# Minibinder design against bacterial holo-[acyl-carrier-protein] synthase

## The starting design and how it sat

The starting design was a helical minibinder of 65 residues that lay across a β-sheet of bacterial holo-[acyl-carrier-protein] synthase. All structures and binding outcomes described here were computed, and none was measured.

Target sequence: MIYGIGTDIVQISRIDTAFKRWGGRFLRRVFTEAEIEYCNTKAQRVSHLALRFAAKEAFAKALGLGFRNGISFRQIEVVHTHNGSPALKLHSKSKDFCEKHGIERNFLSLSDDGDYAIAMVVLEA

Starting binder sequence: QPFDLKKYPPDVQKQVRALGKSKLRKVVENMLLQVPGNPEAVKRVGDYLRDNPEEAKKWAELLKQ

This is the structural model for those sequences.
Amino acid sequence: MIYGIGTDIVQISRIDTAFKRWGGRFLRRVFTEAEIEYCNTKAQRVSHLALRFAAKEAFAKALGLGFRNGISFRQIEVVHTHNGSPALKLHSKSKDFCEKHGIERNFLSLSDDGDYAIAMVVLEA
Amino acid sequence: QPFDLKKYPPDVQKQVRALGKSKLRKVVENMLLQVPGNPEAVKRVGDYLRDNPEEAKKWAELLKQ
């Protein structure tokens, strides 16, 4: 059963503006330390941050809750499987919500082009 | 894995083609490659695209800039 589907598009330059304005406070509010460390290894750091932001937004839409009822950005971590594919690792209330509702699998697709990052999330129960 | 749209149901083909040559289409194609053994998932992706035309319209406008 498919619990939900979500998509999001993020303007990379808006992420860049937020980072320049707020610095590490922005990063630590939105991203896990593992995500920050991963993105810092990339030549196009801001593009990789924007992809993760879009993924978190798409997940929140797929749940149908947005960032309400204790669902937050750092609970929704973009990771890579052993074959290099992106996936979501859930923490805290986002993990608990998925377990309670029988959401057993998530699927993540990401792409960027120019100044935009795009994500799609499918949740399977 | 090469993506072959012709192997999917006709209604899914219609919705994916309507995305044109966009990054959204690439994202959707990559998603369909992850769920090919689940006919419900394939149908739900197609239905999602059909039922959310405002997202596609918003994104088309953003990509023109």

Binder helix 2 set Val27, Met31, Gln34 and Val35 against a patch that included target Phe107, Ser109 and Met120. In the following loop, Asn38 hydrogen-bonded to target Glu124. Helix 3 ran along the target's N-terminal strand, with Arg44 at target Ile2 and Tyr48 over target Ile5, Gly6 and Thr7. Helix 4 laid Trp59 farther along that strand and brought Leu62 and Leu63 to target Tyr116.

## Helix 2 and the rim of the interface

The first candidate modeled was Val35Asp+Leu63Phe, and it appeared to impair binding severely. Val35 had rested on target Phe107 and Leu63 on target Tyr116, but the variant could not be placed reliably. A charge beside an aromatic ring or extra bulk on helix 4 could each have been responsible. The starting sequence remained the working design.

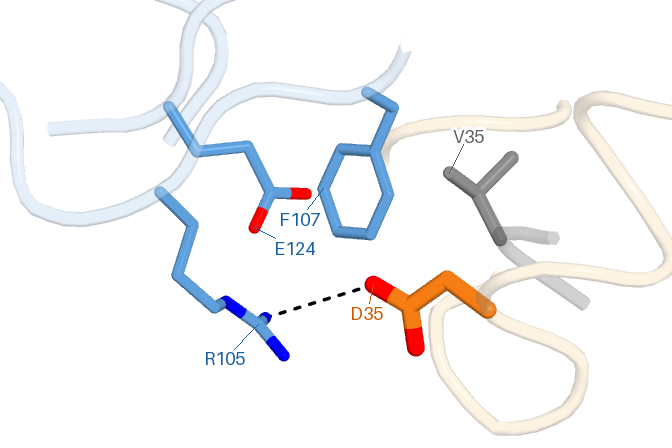
Val35Asp near target Arg105, Phe107 and Glu124, with the old side chain in gray, the new one in orange and target residues in blue. Only one of the repeated predictions is pictured each time, with dashes for its possible hydrogen bonds; some don't hold up in repeat predictions, and the text doesn't count them.

In simulations of the complex, Asn30Asp was predicted to bind about as favorably as the working design, and it was not kept. Asn30 had only grazed target Ser109, and the similarly sized aspartate settled against it without evident benefit.

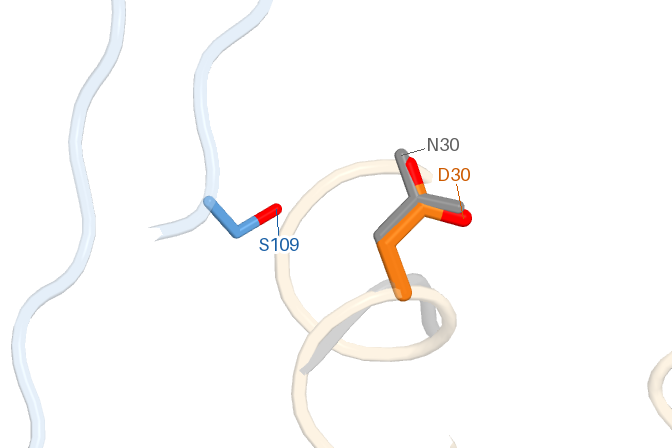
Asn30Asp beside target Ser109.

Glu40Lys+Leu62Phe was predicted to leave the binder far less able to bind. Glu40 had hydrogen-bonded to the backbone of target Met1 and Ile2, and Leu62 had touched target Tyr116. No dependable arrangement of the complex emerged, and the effects of the charge reversal and the larger ring could not be separated. Both were dropped.

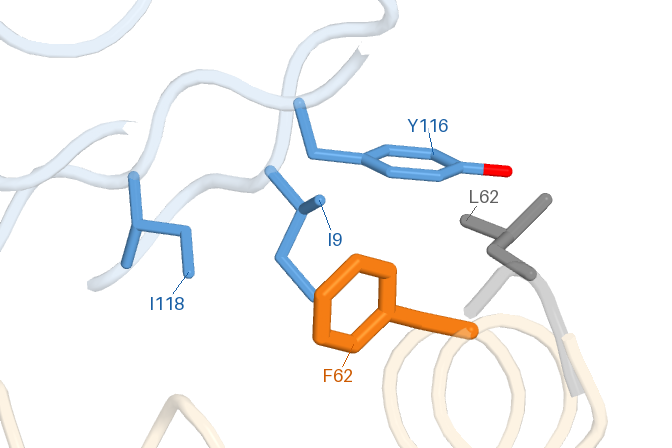
Leu62Phe with target Ile9, Tyr116 and Ile118.

For Asn38Glu, the model predicted that binding would probably fall, so asparagine stayed. The hydrogen bond to target Glu124 disappeared, plausibly because glutamate lacks the amide donor and repels another carboxylate. New packing by binder Val35 and Pro36 apparently did not compensate.

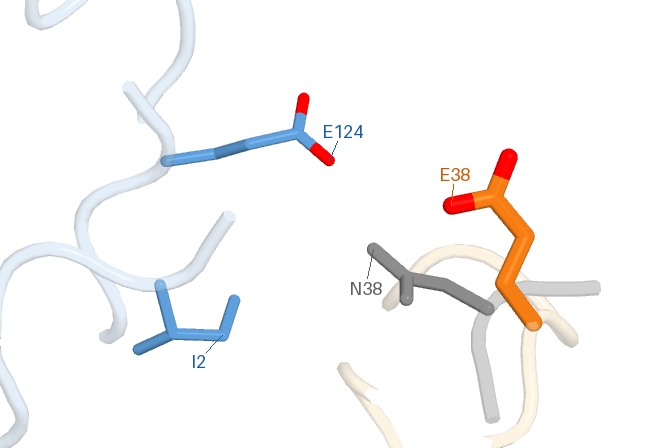
Asn38Glu with target Ile2 and Glu124.

## Around target Thr7 and Ser109

When Ala56Phe was introduced, the computed verdict was a large improvement in binding. Alanine at this helix 4 position had made no lasting contact, whereas phenylalanine reached target Thr7. The ring probably covered surface that a methyl group was too short to reach. This candidate became the working design.

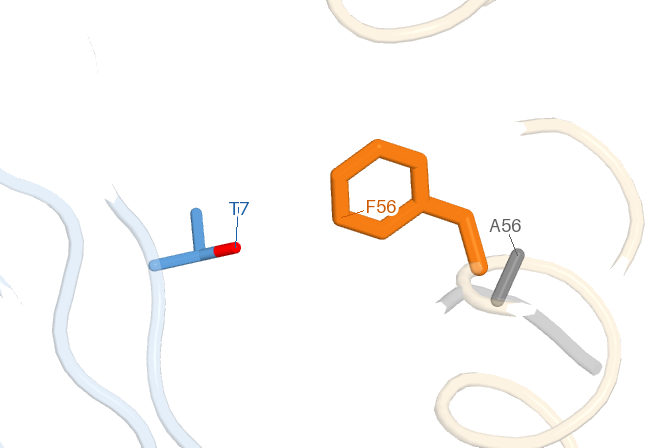
Ala56Phe beside target Thr7.

Asn30Asp was modeled again, now alongside Phe56, and appeared to leave binding essentially unaffected. Here both asparagine and aspartate hydrogen-bonded to target Ser109, whose hydroxyl can partner either group. Binder Glu40 and Trp59 lost some contact at no clear cost, and the mutation was not adopted.

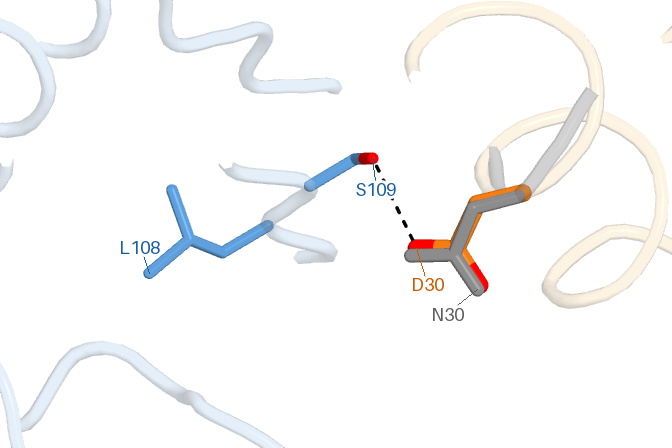
Asn30Asp with target Leu108 and Ser109.

The simulated Asn30Arg variant was expected to bind about as well as the working design, which stayed unchanged. Arginine gave up the contact with target Ser109 and hydrogen-bonded to the backbone of target Leu110, which looked like an even trade of polar interactions.

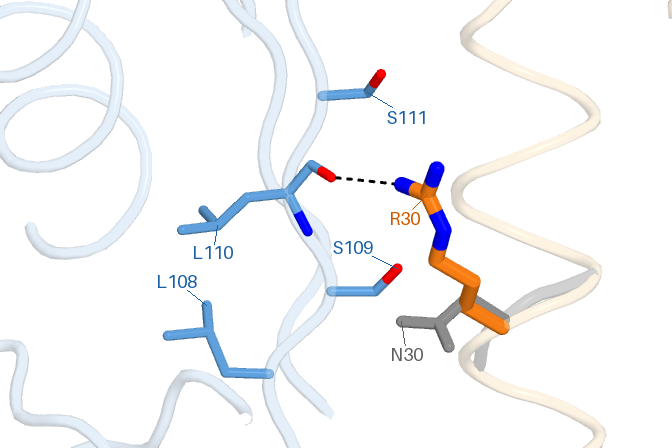
Asn30Arg along target Leu108, Ser109, Leu110 and Ser111.

Tyr48Leu+Leu62Ala was expected to leave the binder much less able to bind, and was rejected. Tyr48 had covered target Ile5, Gly6, Thr7 and Met120 and hydrogen-bonded to both the backbone and side chain of that threonine. Leucine touched only target Ile5, while Ala62 kept target Tyr116 but lost target Ile9. The losses at position 48 looked more serious, although the pair could not settle which mattered.

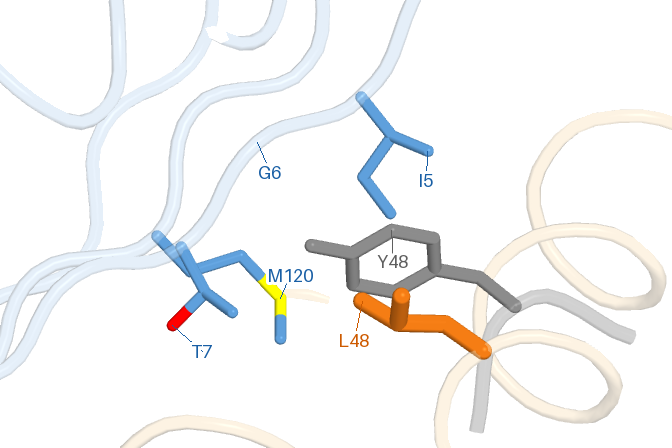
Tyr48Leu over target Ile5, Gly6, Thr7 and Met120.

## The middle of the sheet and the flanking helices

For Met31Ile, the model expected binding to rise, and the mutation joined Phe56 in the working design. Isoleucine retained methionine's contacts with target Phe107, Leu108, Ser109, Met120 and Val122, but not target Val121. Since it gained no partner, the contacts alone did not explain the result. A stiffer, branched side chain may have fitted this largely hydrophobic patch with less loss of freedom.

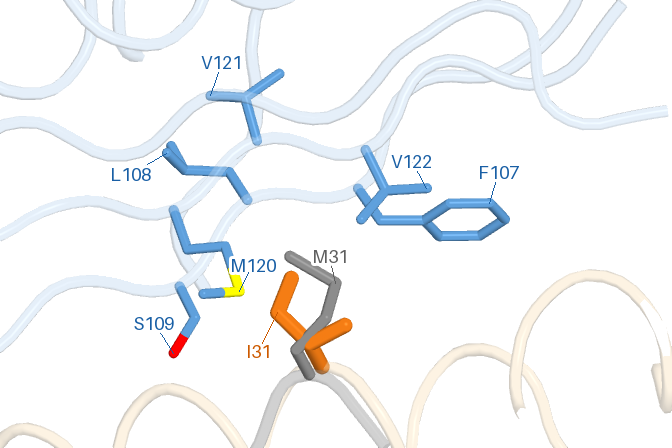
Met31Ile against target Phe107 to Ser109 and Met120 to Val122.

With Asn30Trp introduced, the predicted verdict was severe impairment, and Asn30 was retained. Asparagine had hydrogen-bonded to target Ser109, while the tryptophan variant found no trustworthy placement. Because aspartate and the long, flexible arginine had been tolerated, the rigid bulk of the indole was a plausible cause.

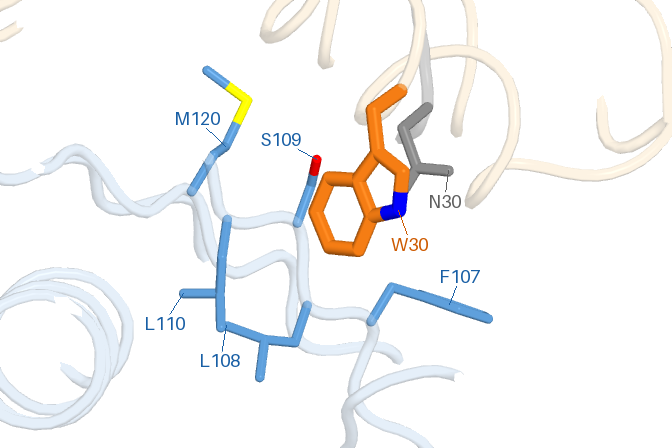
Asn30Trp laid onto the earlier design's pose, with target Phe107 to Leu110 and Met120.

The next candidate modeled, Val28Ile+Leu63Ile, appeared to impair binding and was set aside. Position 28 still touched target Met120, and Ile63 kept target Ile9 and Ile118 but lost target Tyr116. Contacts also changed at binder Val27, Tyr48 and Leu62, suggesting a spread-out adjustment that could not be assigned to either mutation.

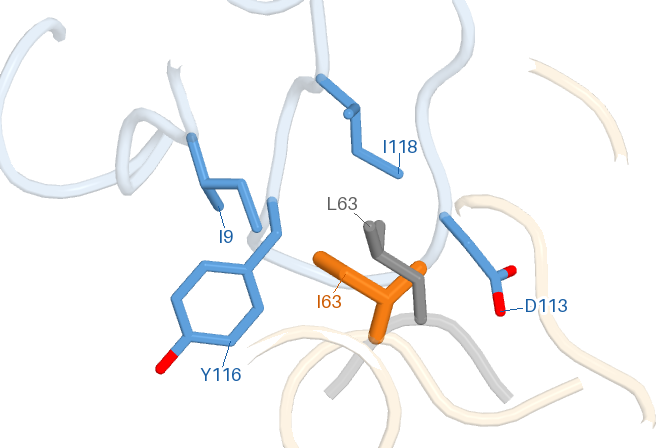
Leu63Ile among target Ile9, Asp113, Tyr116 and Ile118.

In simulations, Asp11Glu was predicted to bind about as favorably as the working design, and it was not carried forward. Neither acid made sustained contact with the target from this helix 1 position, so an extra methylene presumably had little to act on.

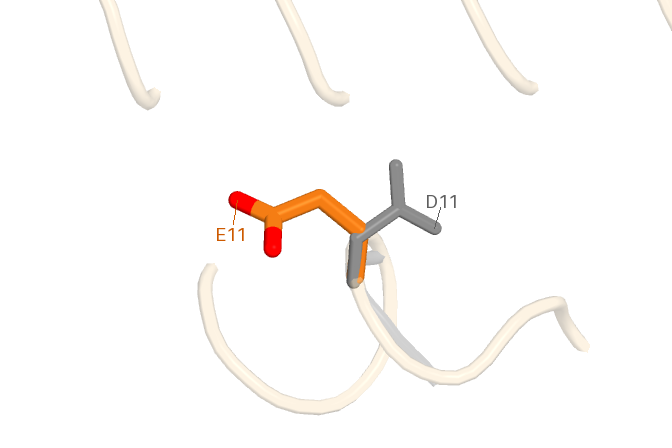
Asp11Glu, with no target residue near enough to be drawn.

## The N-terminal strand and its neighbors

Arg44Ala+Tyr48Trp was predicted to leave the binder less able to bind, and neither mutation was kept. Ala44 still touched target Ile2 but lost the hydrogen bond to its backbone. Trp48 lay on target Ile5 and Thr7 without tyrosine's hydrogen bonds, and binder Phe56 lost contact with that threonine. Missing polar contacts at either site, or crowding by the larger ring, may have contributed.

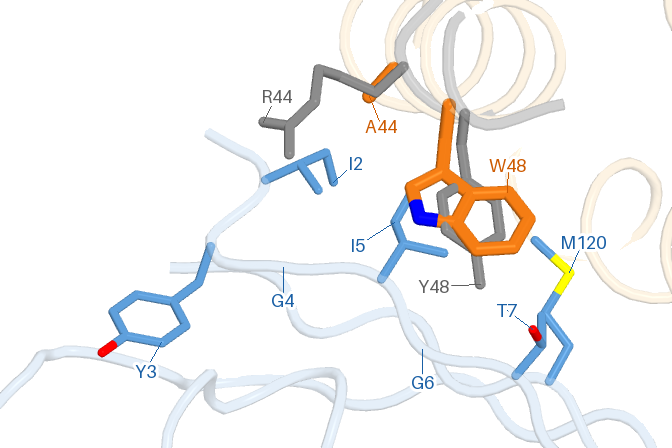
Arg44Ala+Tyr48Trp along target Ile2 to Thr7, with target Met120.

For Ile31Asn+Leu63Asp, the model expected binding to fall steeply, and the pair was discarded. The binder shifted on the target. Asn31 made a backbone hydrogen bond to target Ser109 but packed only against target Met120, and Asp63 lost leucine's contacts with target Ile9, Tyr116 and Ile118. Both mutations put polar groups at hydrophobic surfaces, where shedding water was probably costly.

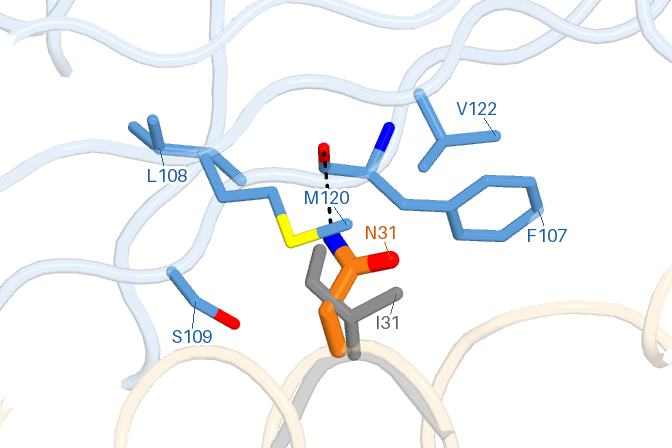
Ile31Asn with target Phe107, Leu108, Ser109, Met120 and Val122.

When Tyr48Ser was introduced, the computed verdict was a large impairment, so tyrosine stayed. Serine touched only target Ile5, losing the packing on target Gly6, Thr7 and Met120 and the hydrogen bonds to the threonine. This single mutation isolated the importance of Tyr48, whose ring probably served both to cover the strand and to carry the hydroxyl within reach.

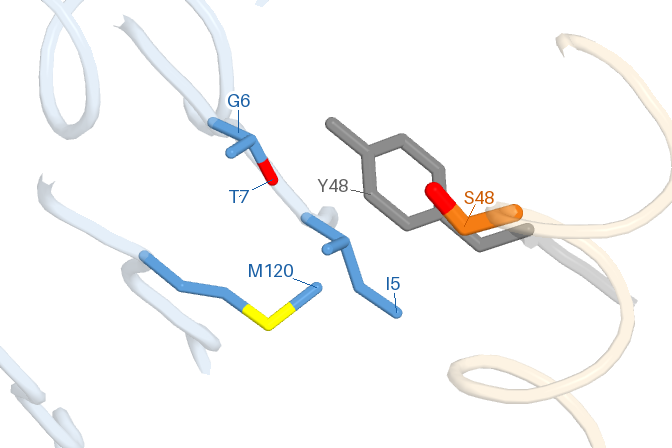
Tyr48Ser over target Ile5, Gly6, Thr7 and Met120.

Phe56Ser, once modeled, appeared to weaken binding greatly and was rejected. Serine made no stable contact in place of phenylalanine's with target Thr7, and binder Tyr48 lost touch with target Met120. Both small residues tried at position 56 thus fared far worse than phenylalanine, whose ring may also have supported nearby binder side chains.

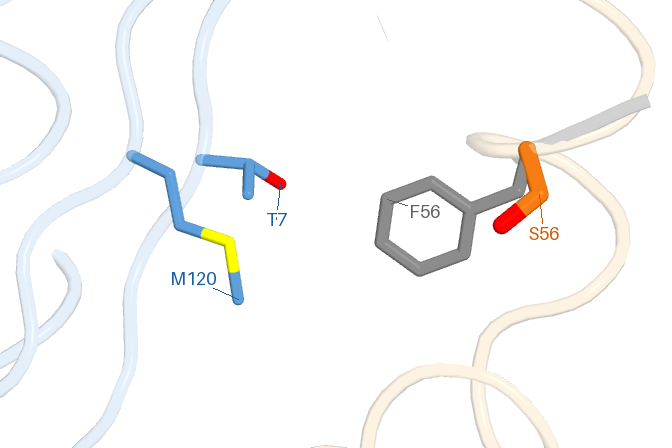
Phe56Ser with target Thr7 and Met120.

## The loop, the end of helix 2 and helix 4

In simulations of the complex, Pro36Glu+Ala60Gln was predicted to bind more favorably than the working design, which it replaced. Neither the loop position nor the helix 4 position had a steady target partner before or after. Elsewhere, binder Val27, Trp59 and Leu63 gained contacts with target Ile118, Asp8 and Asp113 respectively, while binder Leu62 lost target Ile9. An indirect effect on loop shape or helix placement was possible, but the contacts gave no clear explanation and neither mutation could take sole credit.

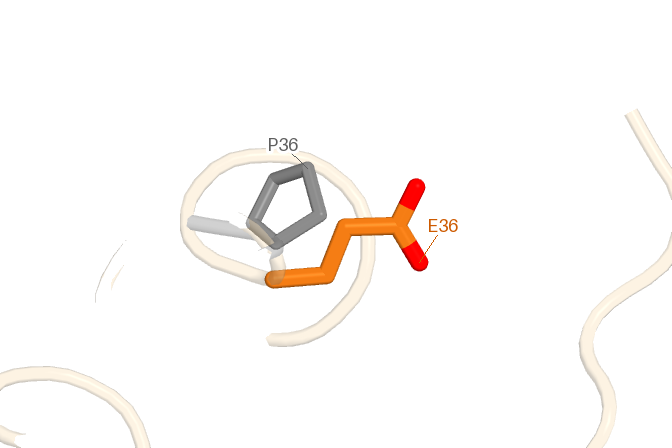
Pro36Glu, with no target residue close enough to be shown.

Gln34Lys was predicted to leave the binder about as able to bind as before, and was not adopted. Lysine kept the hydrogen bond to the backbone of target Leu108 and added others to target Ser85 and the backbone of target Pro86, but no longer rested on target Phe107. Binder Glu55 gained a salt bridge with target Lys61, while binder Phe56 and Trp59 lost target Thr7. The gains and losses may have canceled.

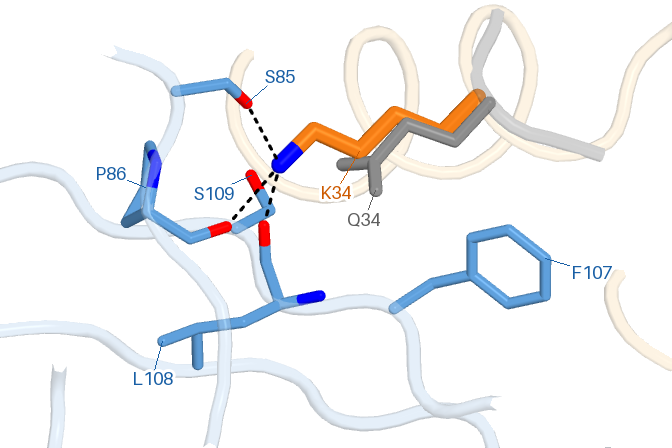
Gln34Lys with target Ser85, Pro86 and Phe107 to Ser109.

For Leu63Ile alone, the model expected binding to hold, and the working design kept leucine. Isoleucine retained target Ile9, Asp113 and Ile118 and lost target Tyr116, so that contact seemed dispensable. This hinted that Val28Ile, or the combination, had caused the earlier decline with Val28Ile+Leu63Ile, although the background had since changed.

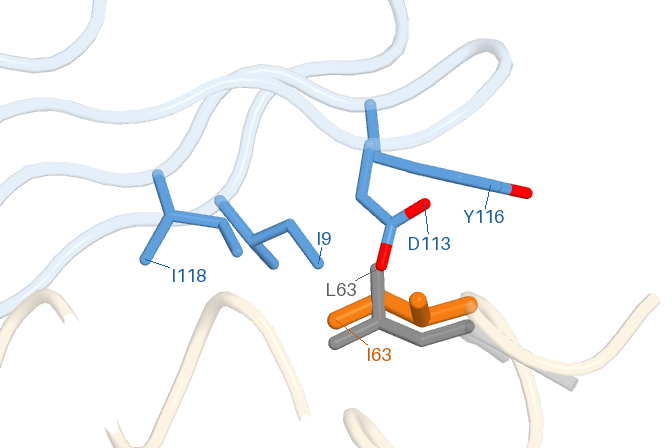
Leu63Ile beside target Ile9, Asp113, Tyr116 and Ile118.

## The interface as a whole

The best design overall carried Met31Ile+Pro36Glu+Ala56Phe+Ala60Gln. It was predicted to bind far better than the starting design, and its interface was modeled with confidence.

Final binder sequence: QPFDLKKYPPDVQKQVRALGKSKLRKVVENILLQVEGNPEAVKRVGDYLRDNPEEFKKWQELLKQ

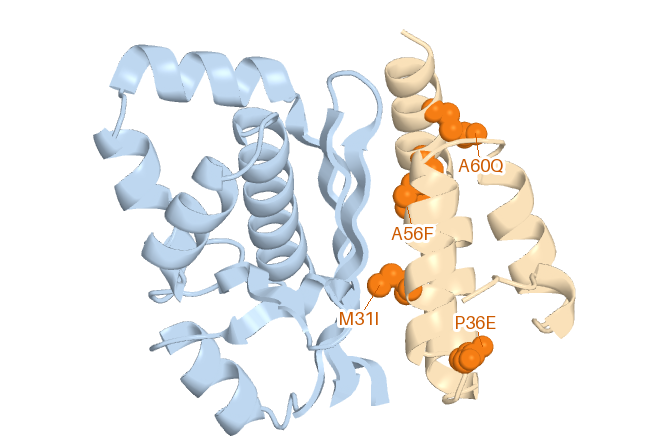
The final complex, with the target in pale blue, the binder in pale orange and side chains that differ from the start as orange spheres.

The predictions favored a binder that covered the target's sheet with hydrophobic side chains and added well-placed hydrogen bonds. The clearest preferences were for tyrosine at position 48, bonded to target Thr7, phenylalanine at 56 beside the same threonine, and isoleucine at 31 on the patch around target Phe107 and Met120. Asparagine was probably preferable to an acid at 38, opposite target Glu124. Binder Val27, Val35, Arg44, Trp59, Leu62 and Leu63 made much of the remaining contact, though their individual contributions were not established, and Glu36 and Gln60 were favored as a pair.

Binder positions 11, 30, 34 and 63 accepted certain substitutions without predicted gain. The predictions argued against small residues at 48 or 56 and tryptophan at 30. On the weaker evidence of paired mutations, they also disfavored leucine or tryptophan at 48 and polar or charged replacements for the hydrophobic side chains at 31, 35 and 63.